# A nanobody against ribosomal protein bS6

The target is small ribosomal subunit protein bS6 from Candidatus Omnitrophota.

Target sequence: MKKYEAMFIVRPDLKEEDKNAVLKGIKDQVVKHQGTVTQDQVWAERRKLAYDLFPIGGGTRYKEGLYYLVNFDVDPLVVNTLKSAYGLNENILRYIILKIDEKKAA

Starting nanobody, numbered sequentially along the chain: QVQLQESGGGLVQPGGSLRLSCAASGFTIYDYFLRWYRQAPGEEREFVAFIFEPIDYTNYADSVKGRFTISRDNGKNTLYLQMNSLKPEDTAVYFCVAINWDATESWGQGTQVTVSS

The two are predicted to dock like this:
């Protein structure tokens, strides 16, 4: 088990129920693969993007996004599986999964 | 192409201050994940500070909280690390790192900081 921090840009135009389902689905992927979500936070509901984003398969161009941050523990061998699942979700415009380097003194 | 150049290191007495700079070229630092790391002789590289500007997110290693401040100047496309109340334990080579959304890392060459009485 290693510690990860992931950041997601989610469509900002979802109804509350659909938004909550997307955020829950992000966390459920971690749990499905025997991981543990340690923290999650919506940092911005609508934040201007550095450049326009398109969903997979085309459609609406987005100039704003919802930024969602999740900290989790998971087996490193699962990380590519998580990336694949997130890459297939059309409501996730961008994602990145970063390993948290831990450090001495601990 | 992304390039990073650190500067501002040097010799300083305990309790002193230094400000490190990391000048970026080939990209704008706004939409990058920007970090400072340090490595002391014979030790593994350790995380120091992290900034992601689009959401004003910052994070620090416990060993430097309250003493170090990460910041940036978009007009100069430069990342900074203000180091106050320096201790001998802070002696290390300091590196800046820019991480793209595709997880590609670009590292600077490092700048030496030595805290000695």
């Amino acid at each position: 088990m290693k510690k990860y921090e992931a950041m997601f840009i989610v469509r900002p135009d979802l109804k509350e129920e659909d938004k909550n389902a997307v955020l829950k689905g992000i966390k459920d992927q971690v749990v499905k693969h025997q991981g543990t979500v340690t923290q999650d936070q919506v940092w911005a509901e609508r934040r201007k993007l550095a450049y326009d984003l398109f969903p997979i398969g085309g459609g609406t161009r987005y100039k704003e996004g919802l930024y969602y941050l999740v900290n989790f523990d998971v087996d490193p061998l699962v990380v590519n599986t998580l990336k694949s699942a997130y890459g297939l979700n059309e409501n996730i415009l961008r994602y990145i999964i970063l390993k948290i380097d831990e450090k001495k003194a601990a | 192409q992304v390039q990073l150049q650190e500067s501002g290191g040097g010799l300083v007495q305990p309790g002193g201050s230094l400000r490190l700079s990391c000048a970026a070229s080939g990209f704008t630092i706004y939409d990058y994940f920007l970090r400072w790391y340090r490595q002391a002789p014979g030790e593994e590289r350790e995380f120091v500070a992290f900034i992601f500007e689009p959401i004003d997110y910052t994070n620090y290693a416990d060993s430097v909280k309250g003493r170090f401040t990460i910041s940036r100047d978009n007009g100069k496309n430069t990342l900074y690390l203000q180091m106050n109340s320096l201790k001998p334990e802070d002696t290390a080579v300091y590196f800046c790192v820019a991480i793209n959304w595709d997880a590609t890392e670009s590292w600077g060459q490092g700048t030496q900081v030595t805290v000695s009485s």

All structures and outcomes here are computed predictions about the interface, not measurements.

## F to T at position 50

With F to T at position 50, the binder is predicted to bind far better. The CDR2 phenylalanine only grazes target E5, whereas threonine hydrogen-bonds to it. Binder R35 and F47 also gain contacts with the target's K99 to D101 stretch. A small hydroxyl side chain seems to suit this carboxylate, and the candidate becomes the baseline.

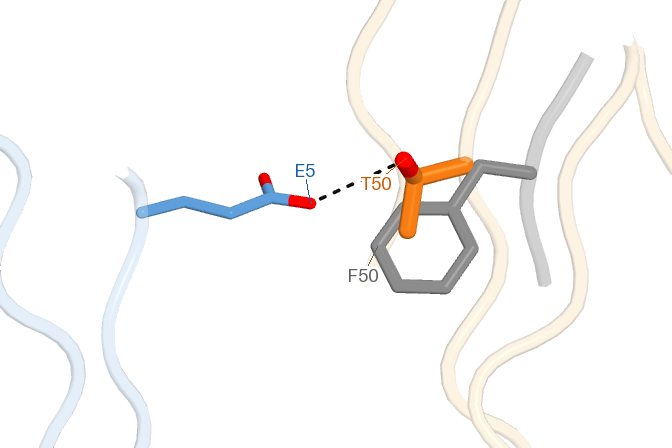
F to T at position 50 beside target E5, with old side chains gray, new ones orange and target residues blue. The close-ups each come from a single predicted structure, whose polar contacts are dashed; some don't hold up in repeat predictions, and the text doesn't count them.

## D to E at position 31

Changing D to E at position 31 leaves predicted binding about level. This CDR1 residue still rests on target A50, and the longer acid adds a hydrogen bond to its backbone. That brings no evident benefit, so D31 stays.

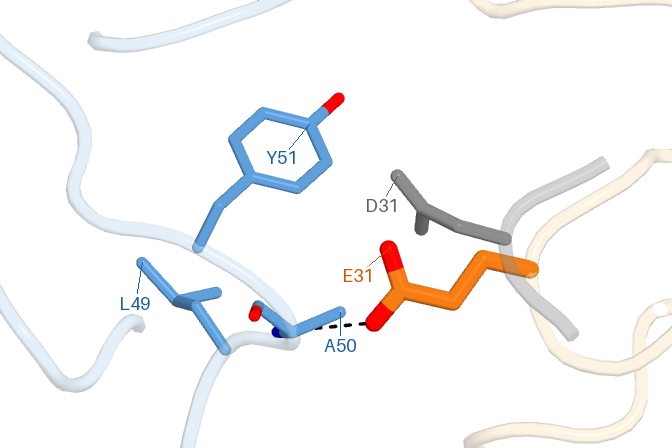
D to E at position 31, with target L49, A50 and Y51.

## Y to N at position 57, N to D at position 59

As for Y to N at 57 and N to D at 59, modelled binding gets far worse. Binder Y57 hydrogen-bonds to target E5 and lies against W43 and L69; asparagine retains only L69. The pose shifts and CDR1 leaves target A50. New bonds, from N57 to target Q39 and D59 to target K3, apparently cannot compensate.

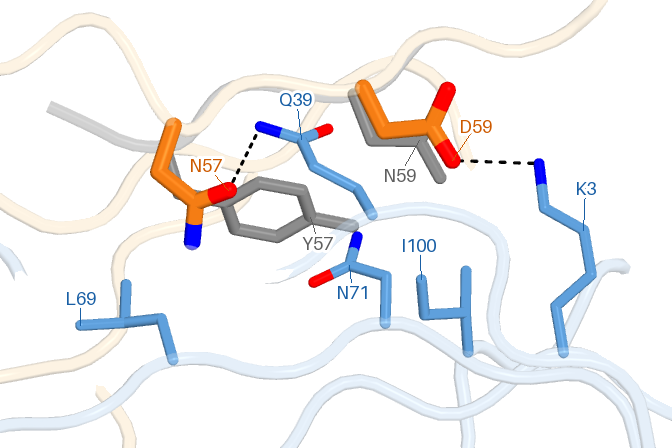
Changes at 57 and 59 near target K3, Q39 and L69, with the old binder laid onto the new pose.

## T to H at position 50, I to W at position 55

With T to H at 50 and I to W at 55, the binder is expected to bind much less well. Histidine loses the hydrogen bond to target E5, and binder R35 loses its salt bridge there. In CDR2, I55 touches target M7, W43 and Y67, but tryptophan meets only W43. Either change could be responsible.

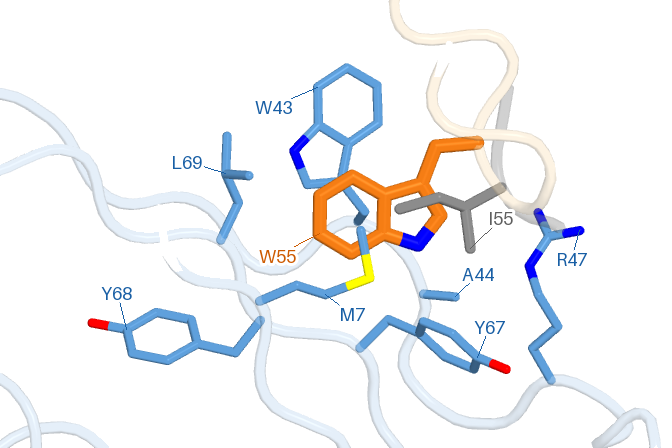
I to W at position 55, with target M7, W43 and Y67.

## F to K at position 52, W to N at position 101

F to K at 52 with W to N at 101 sharply weakens predicted binding, leaving no reliable placement. Binder F52 ordinarily covers target M7 and Y67, while W101 in CDR3 spans target M7, I9, R94, Y95 and I96. Polar replacements probably leave this largely hydrophobic surface poorly covered.

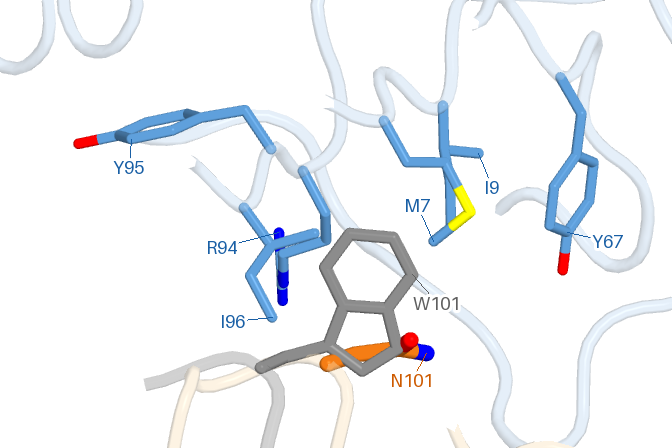
W to N at position 101, with target M7, I9 and I96.

## I to E at position 55

Turning to I to E at position 55, computed binding gets worse. Glutamate keeps target W43 but lets go of M7 and Y67. Binder E53 gains a salt bridge to target R47, while binder P54 loses its backbone hydrogen bond to that arginine. A charge seems ill suited beside these aromatic rings.

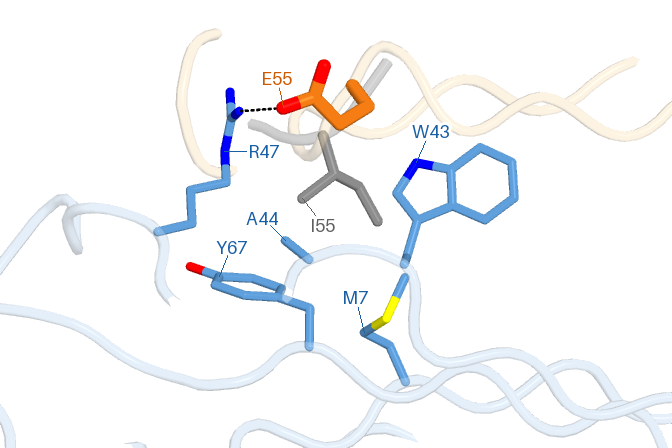
I to E at position 55, with target W43, R47 and Y67.

## F to E at position 33

With F to E at position 33, predicted binding is far poorer and the pose becomes uncertain. This CDR1 ring sits on target M7, I96 and L98. Burying a carboxylate among those greasy side chains is probably costly.

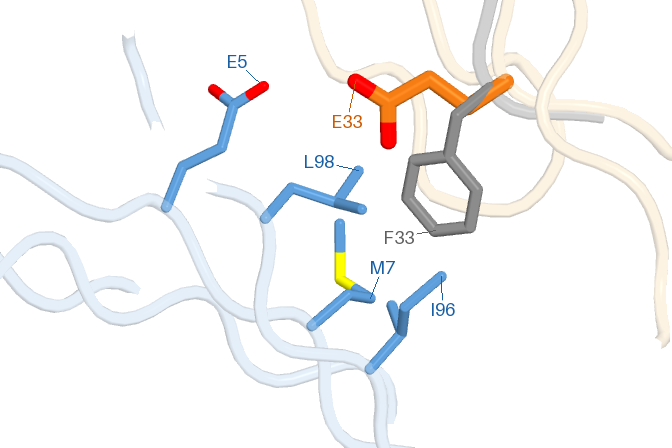
F to E at position 33, laid onto the earlier pose, with target M7, I96 and L98.

## W to F at position 101

W to F at position 101 lowers predicted binding relative to the baseline. Phenylalanine still touches target M7, I9, Y95 and I96 but no longer reaches R94. The patch appears to reward the indole's full breadth.

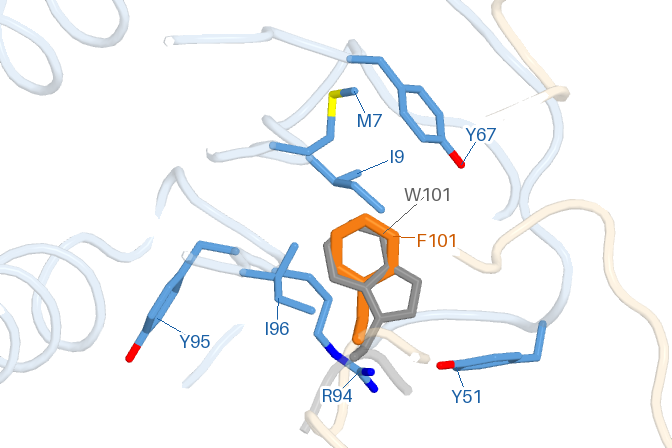
W to F at position 101, with target I9, R94 and I96.

## F to Q at position 33, I to N at position 55

For F to Q at 33 and I to N at 55, modelled binding falls steeply, with no dependable pose. Both changes put amides where hydrocarbon meets target M7 and its neighbours. That echoes the glutamate results, though their shares cannot be separated.

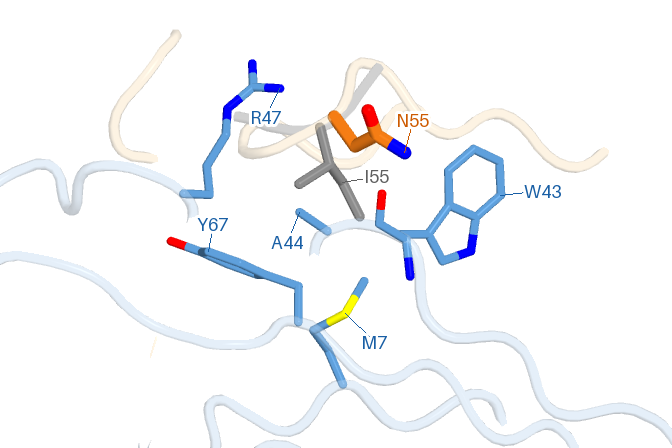
I to N at position 55, laid onto the earlier pose, with target M7, W43 and Y67.

## F to W at position 33, W to F at position 101

With F to W at 33 and W to F at 101, the binder is expected to bind worse. W33 extends to target E5 and L69, but F101 misses target R94 and Y95, and binder Y30 and D31 leave target A50. F101 is unfavorable alone, and the larger ring at 33 does not rescue it.

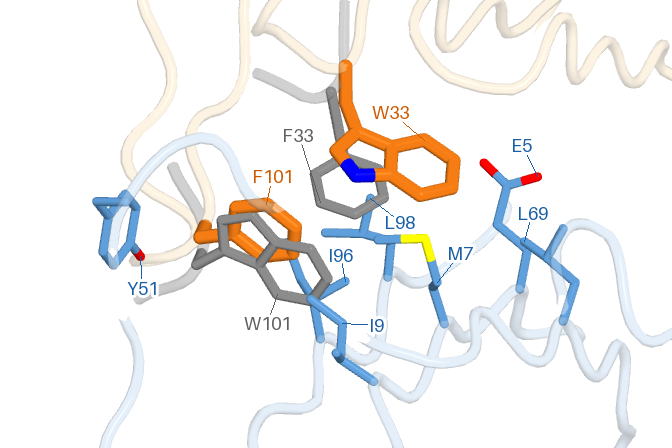
Changes at 33 and 101, with target M7, I9 and I96.

## F to L at position 33, I to L at position 99

F to L at 33 with I to L at 99 greatly reduces predicted binding, and no trustworthy pose emerges. Both original binder residues lean on target L98. The replacements remain hydrophobic, so shape probably matters too, though either could be the cause.

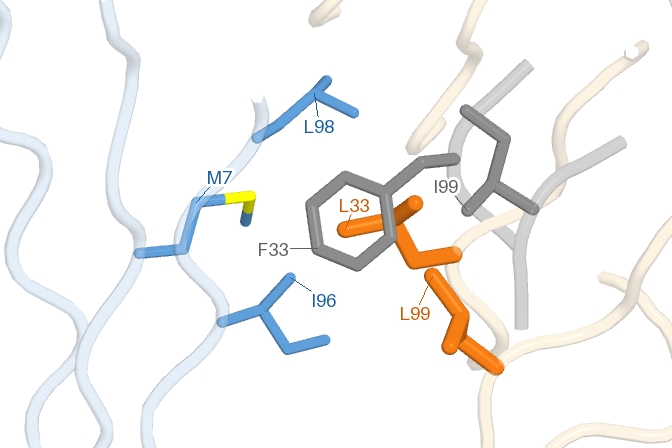
Changes at 33 and 99, with target M7, I96 and L98.

## I to Y at position 55, N to H at position 59

When it comes to I to Y at 55 and N to H at 59, computed binding gets far worse. Tyrosine keeps target W43 but trades M7 and Y67 for A44 and R47. Position 59 stays peripheral. As with tryptophan, a large ring at 55 may fit poorly, but the change is not isolated.

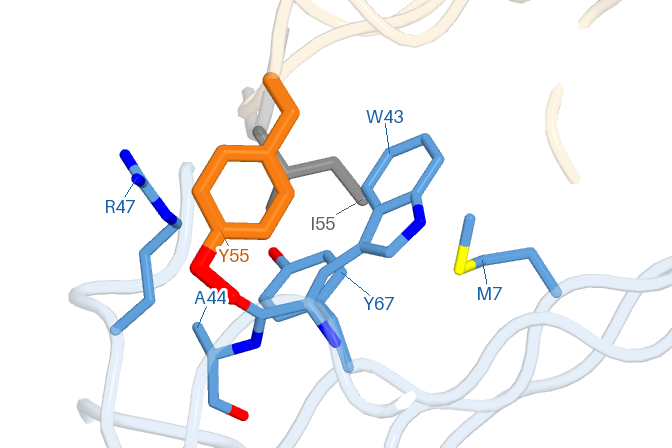
I to Y at position 55, with target W43, A44 and R47.

## T to V at position 50

With T to V at position 50, predicted binding is weaker. Valine has nearly threonine's shape but no hydroxyl, and it makes no lasting target contact. This is the cleanest sign that the hydrogen bond to target E5 matters, beyond simply being small.

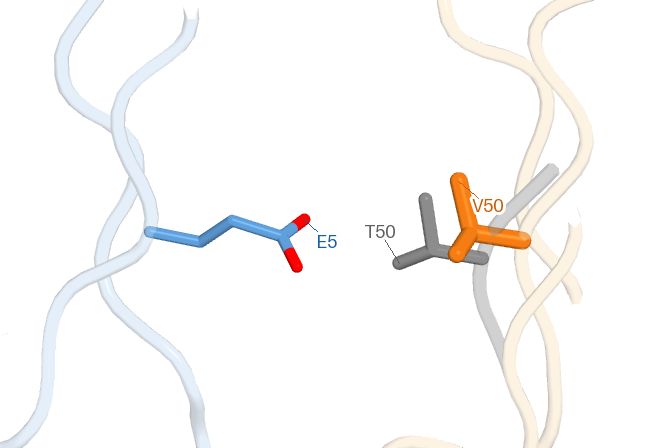
T to V at position 50, with target E5.

## T to F at position 50, E to S at position 53

T to F at 50 with E to S at 53 loses ground in predicted binding. Phenylalanine touches target E5 without hydrogen-bonding, binder R35 loses its salt bridge there, and binder F47 releases target I100 and D101. Neither residue at 53 holds the target, so the reversal at 50 is the likelier cause.

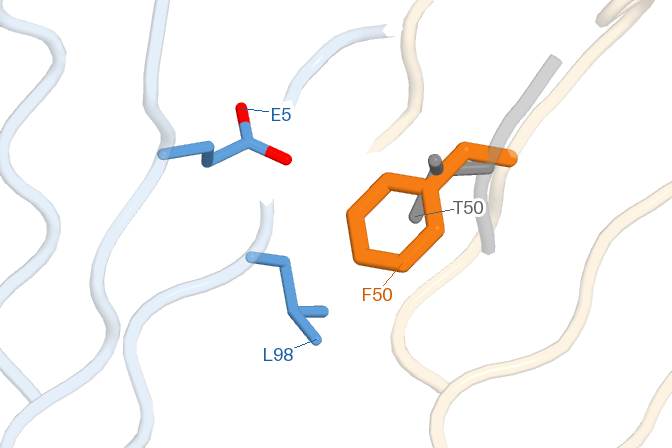
T to F at position 50, with target E5 and L98.

## P to A at position 54, I to V at position 55

As for P to A at 54 and I to V at 55, modelled binding gets better. Alanine preserves the backbone hydrogen bond to target R47. Valine gives up target M7 but keeps both W43 and Y67, and binder N59 gains a hydrogen bond to target E5. Smaller residues may let CDR2 settle more comfortably. Both changes enter the baseline.

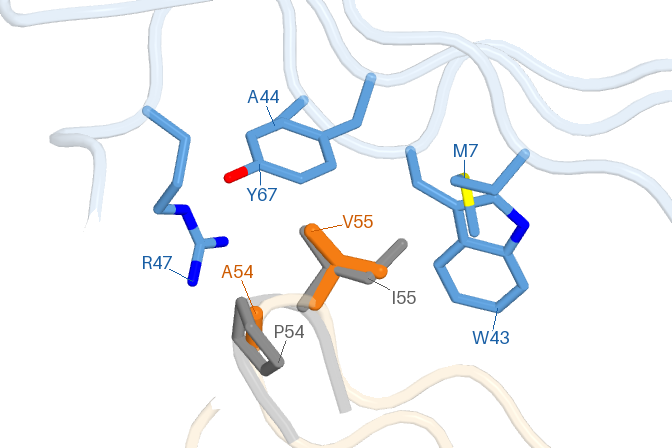
Changes at 54 and 55, with target W43, R47 and Y67.

## A to V at position 54, Y to Q at position 57

With A to V at 54 and Y to Q at 57, the binder is predicted to bind far worse and cannot be placed reliably. Glutamine removes the ring lying across target E5, M7, W43 and L69, while valine may crowd the loop near target R47. Either could contribute.

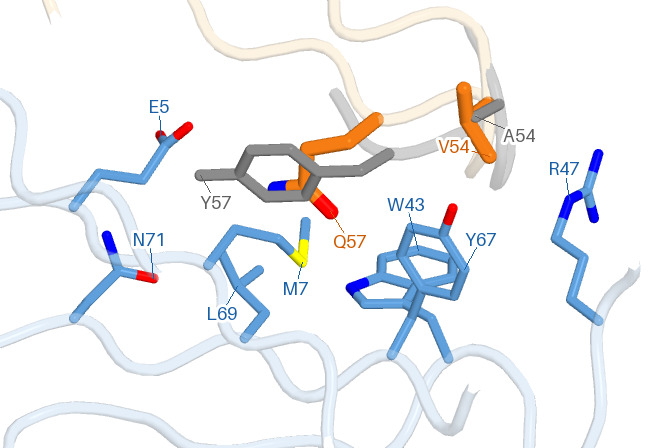
Changes at 54 and 57, with target E5, W43, R47 and L69.

## F to W at position 33, W to M at position 101

F to W at 33 with W to M at 101 brings a large drop in predicted binding. W33 adds a hydrogen bond to target E5, but binder T50 and N59 lose contacts there. Methionine retains only target I96, plausibly leaving much of the old tryptophan's patch bare.

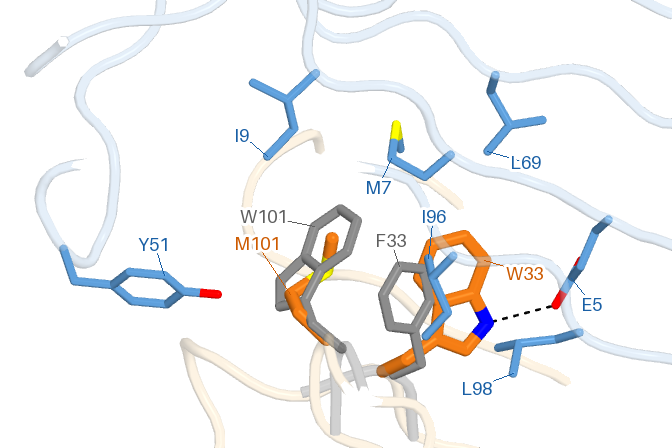
Changes at 33 and 101, with target E5, M7 and I96.

## E to S at position 53, D to G at position 56

Now, for E to S at 53 and D to G at 56, computed binding improves. Position 53 stays clear of the target, and 56 only brushes target W43. Elsewhere, binder Y30 hydrogen-bonds to the backbone of target K48 and binder D31 to target Y67, while binder F47 releases target D101. The effect seems indirect, perhaps through loop shape or reduced charge. Both changes are kept.

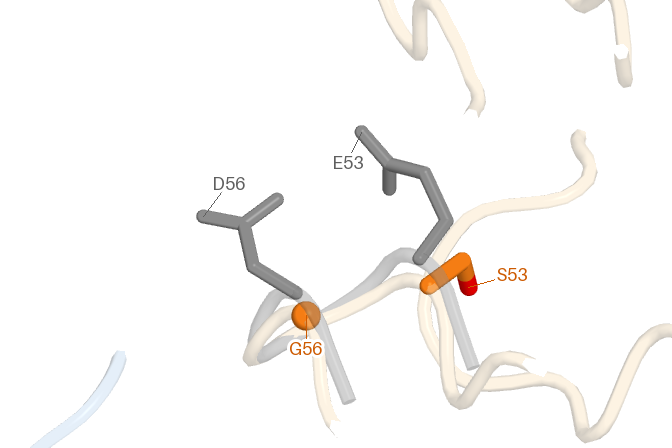
Changes at 53 and 56, with no target residue close enough to draw.

## What the predictions favor

The best design carries T50, S53, A54, V55 and G56, and is predicted to bind far better than the start.

Final sequence: QVQLQESGGGLVQPGGSLRLSCAASGFTIYDYFLRWYRQAPGEEREFVATIFSAVGYTNYADSVKGRFTISRDNGKNTLYLQMNSLKPEDTAVYFCVAINWDATESWGQGTQVTVSS

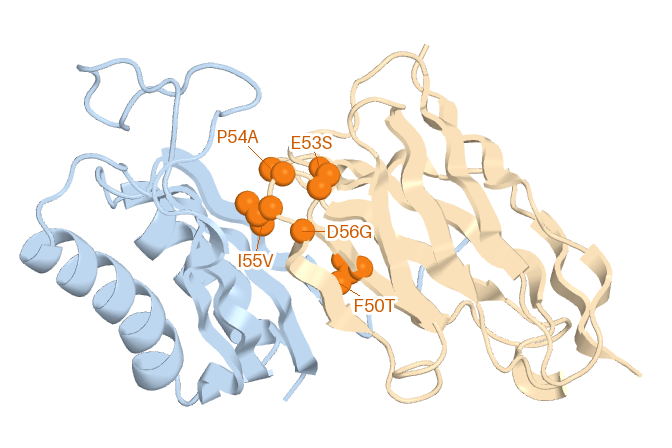
The final complex, target pale blue and binder pale orange, with changed side chains as orange spheres.

The predictions favor aromatic cover over the target's exposed strands: binder F33 on M7, I96 and L98, binder F52 on M7 and Y67, and binder W101 across I9 and R94 to I96. Target E5 wants polar partners, supplied by the binder's T50 hydroxyl, R35 salt bridge and Y57, whose ring also covers target W43 and L69.

In CDR2, the models prefer a compact hydrophobic residue at 55 against target W43 and Y67, and a backbone at 54 that bonds to target R47. Small residues at 53, 54 and 56 fare well, though only in paired changes.

The things to avoid are charge at 33 or 55, a smaller side chain at 101, and losing the hydroxyl at 50. Paired changes also caution against large rings at 55 and against removing the rings at 52 or 57. Extra polar bonds do not appear to repay lost hydrophobic packing.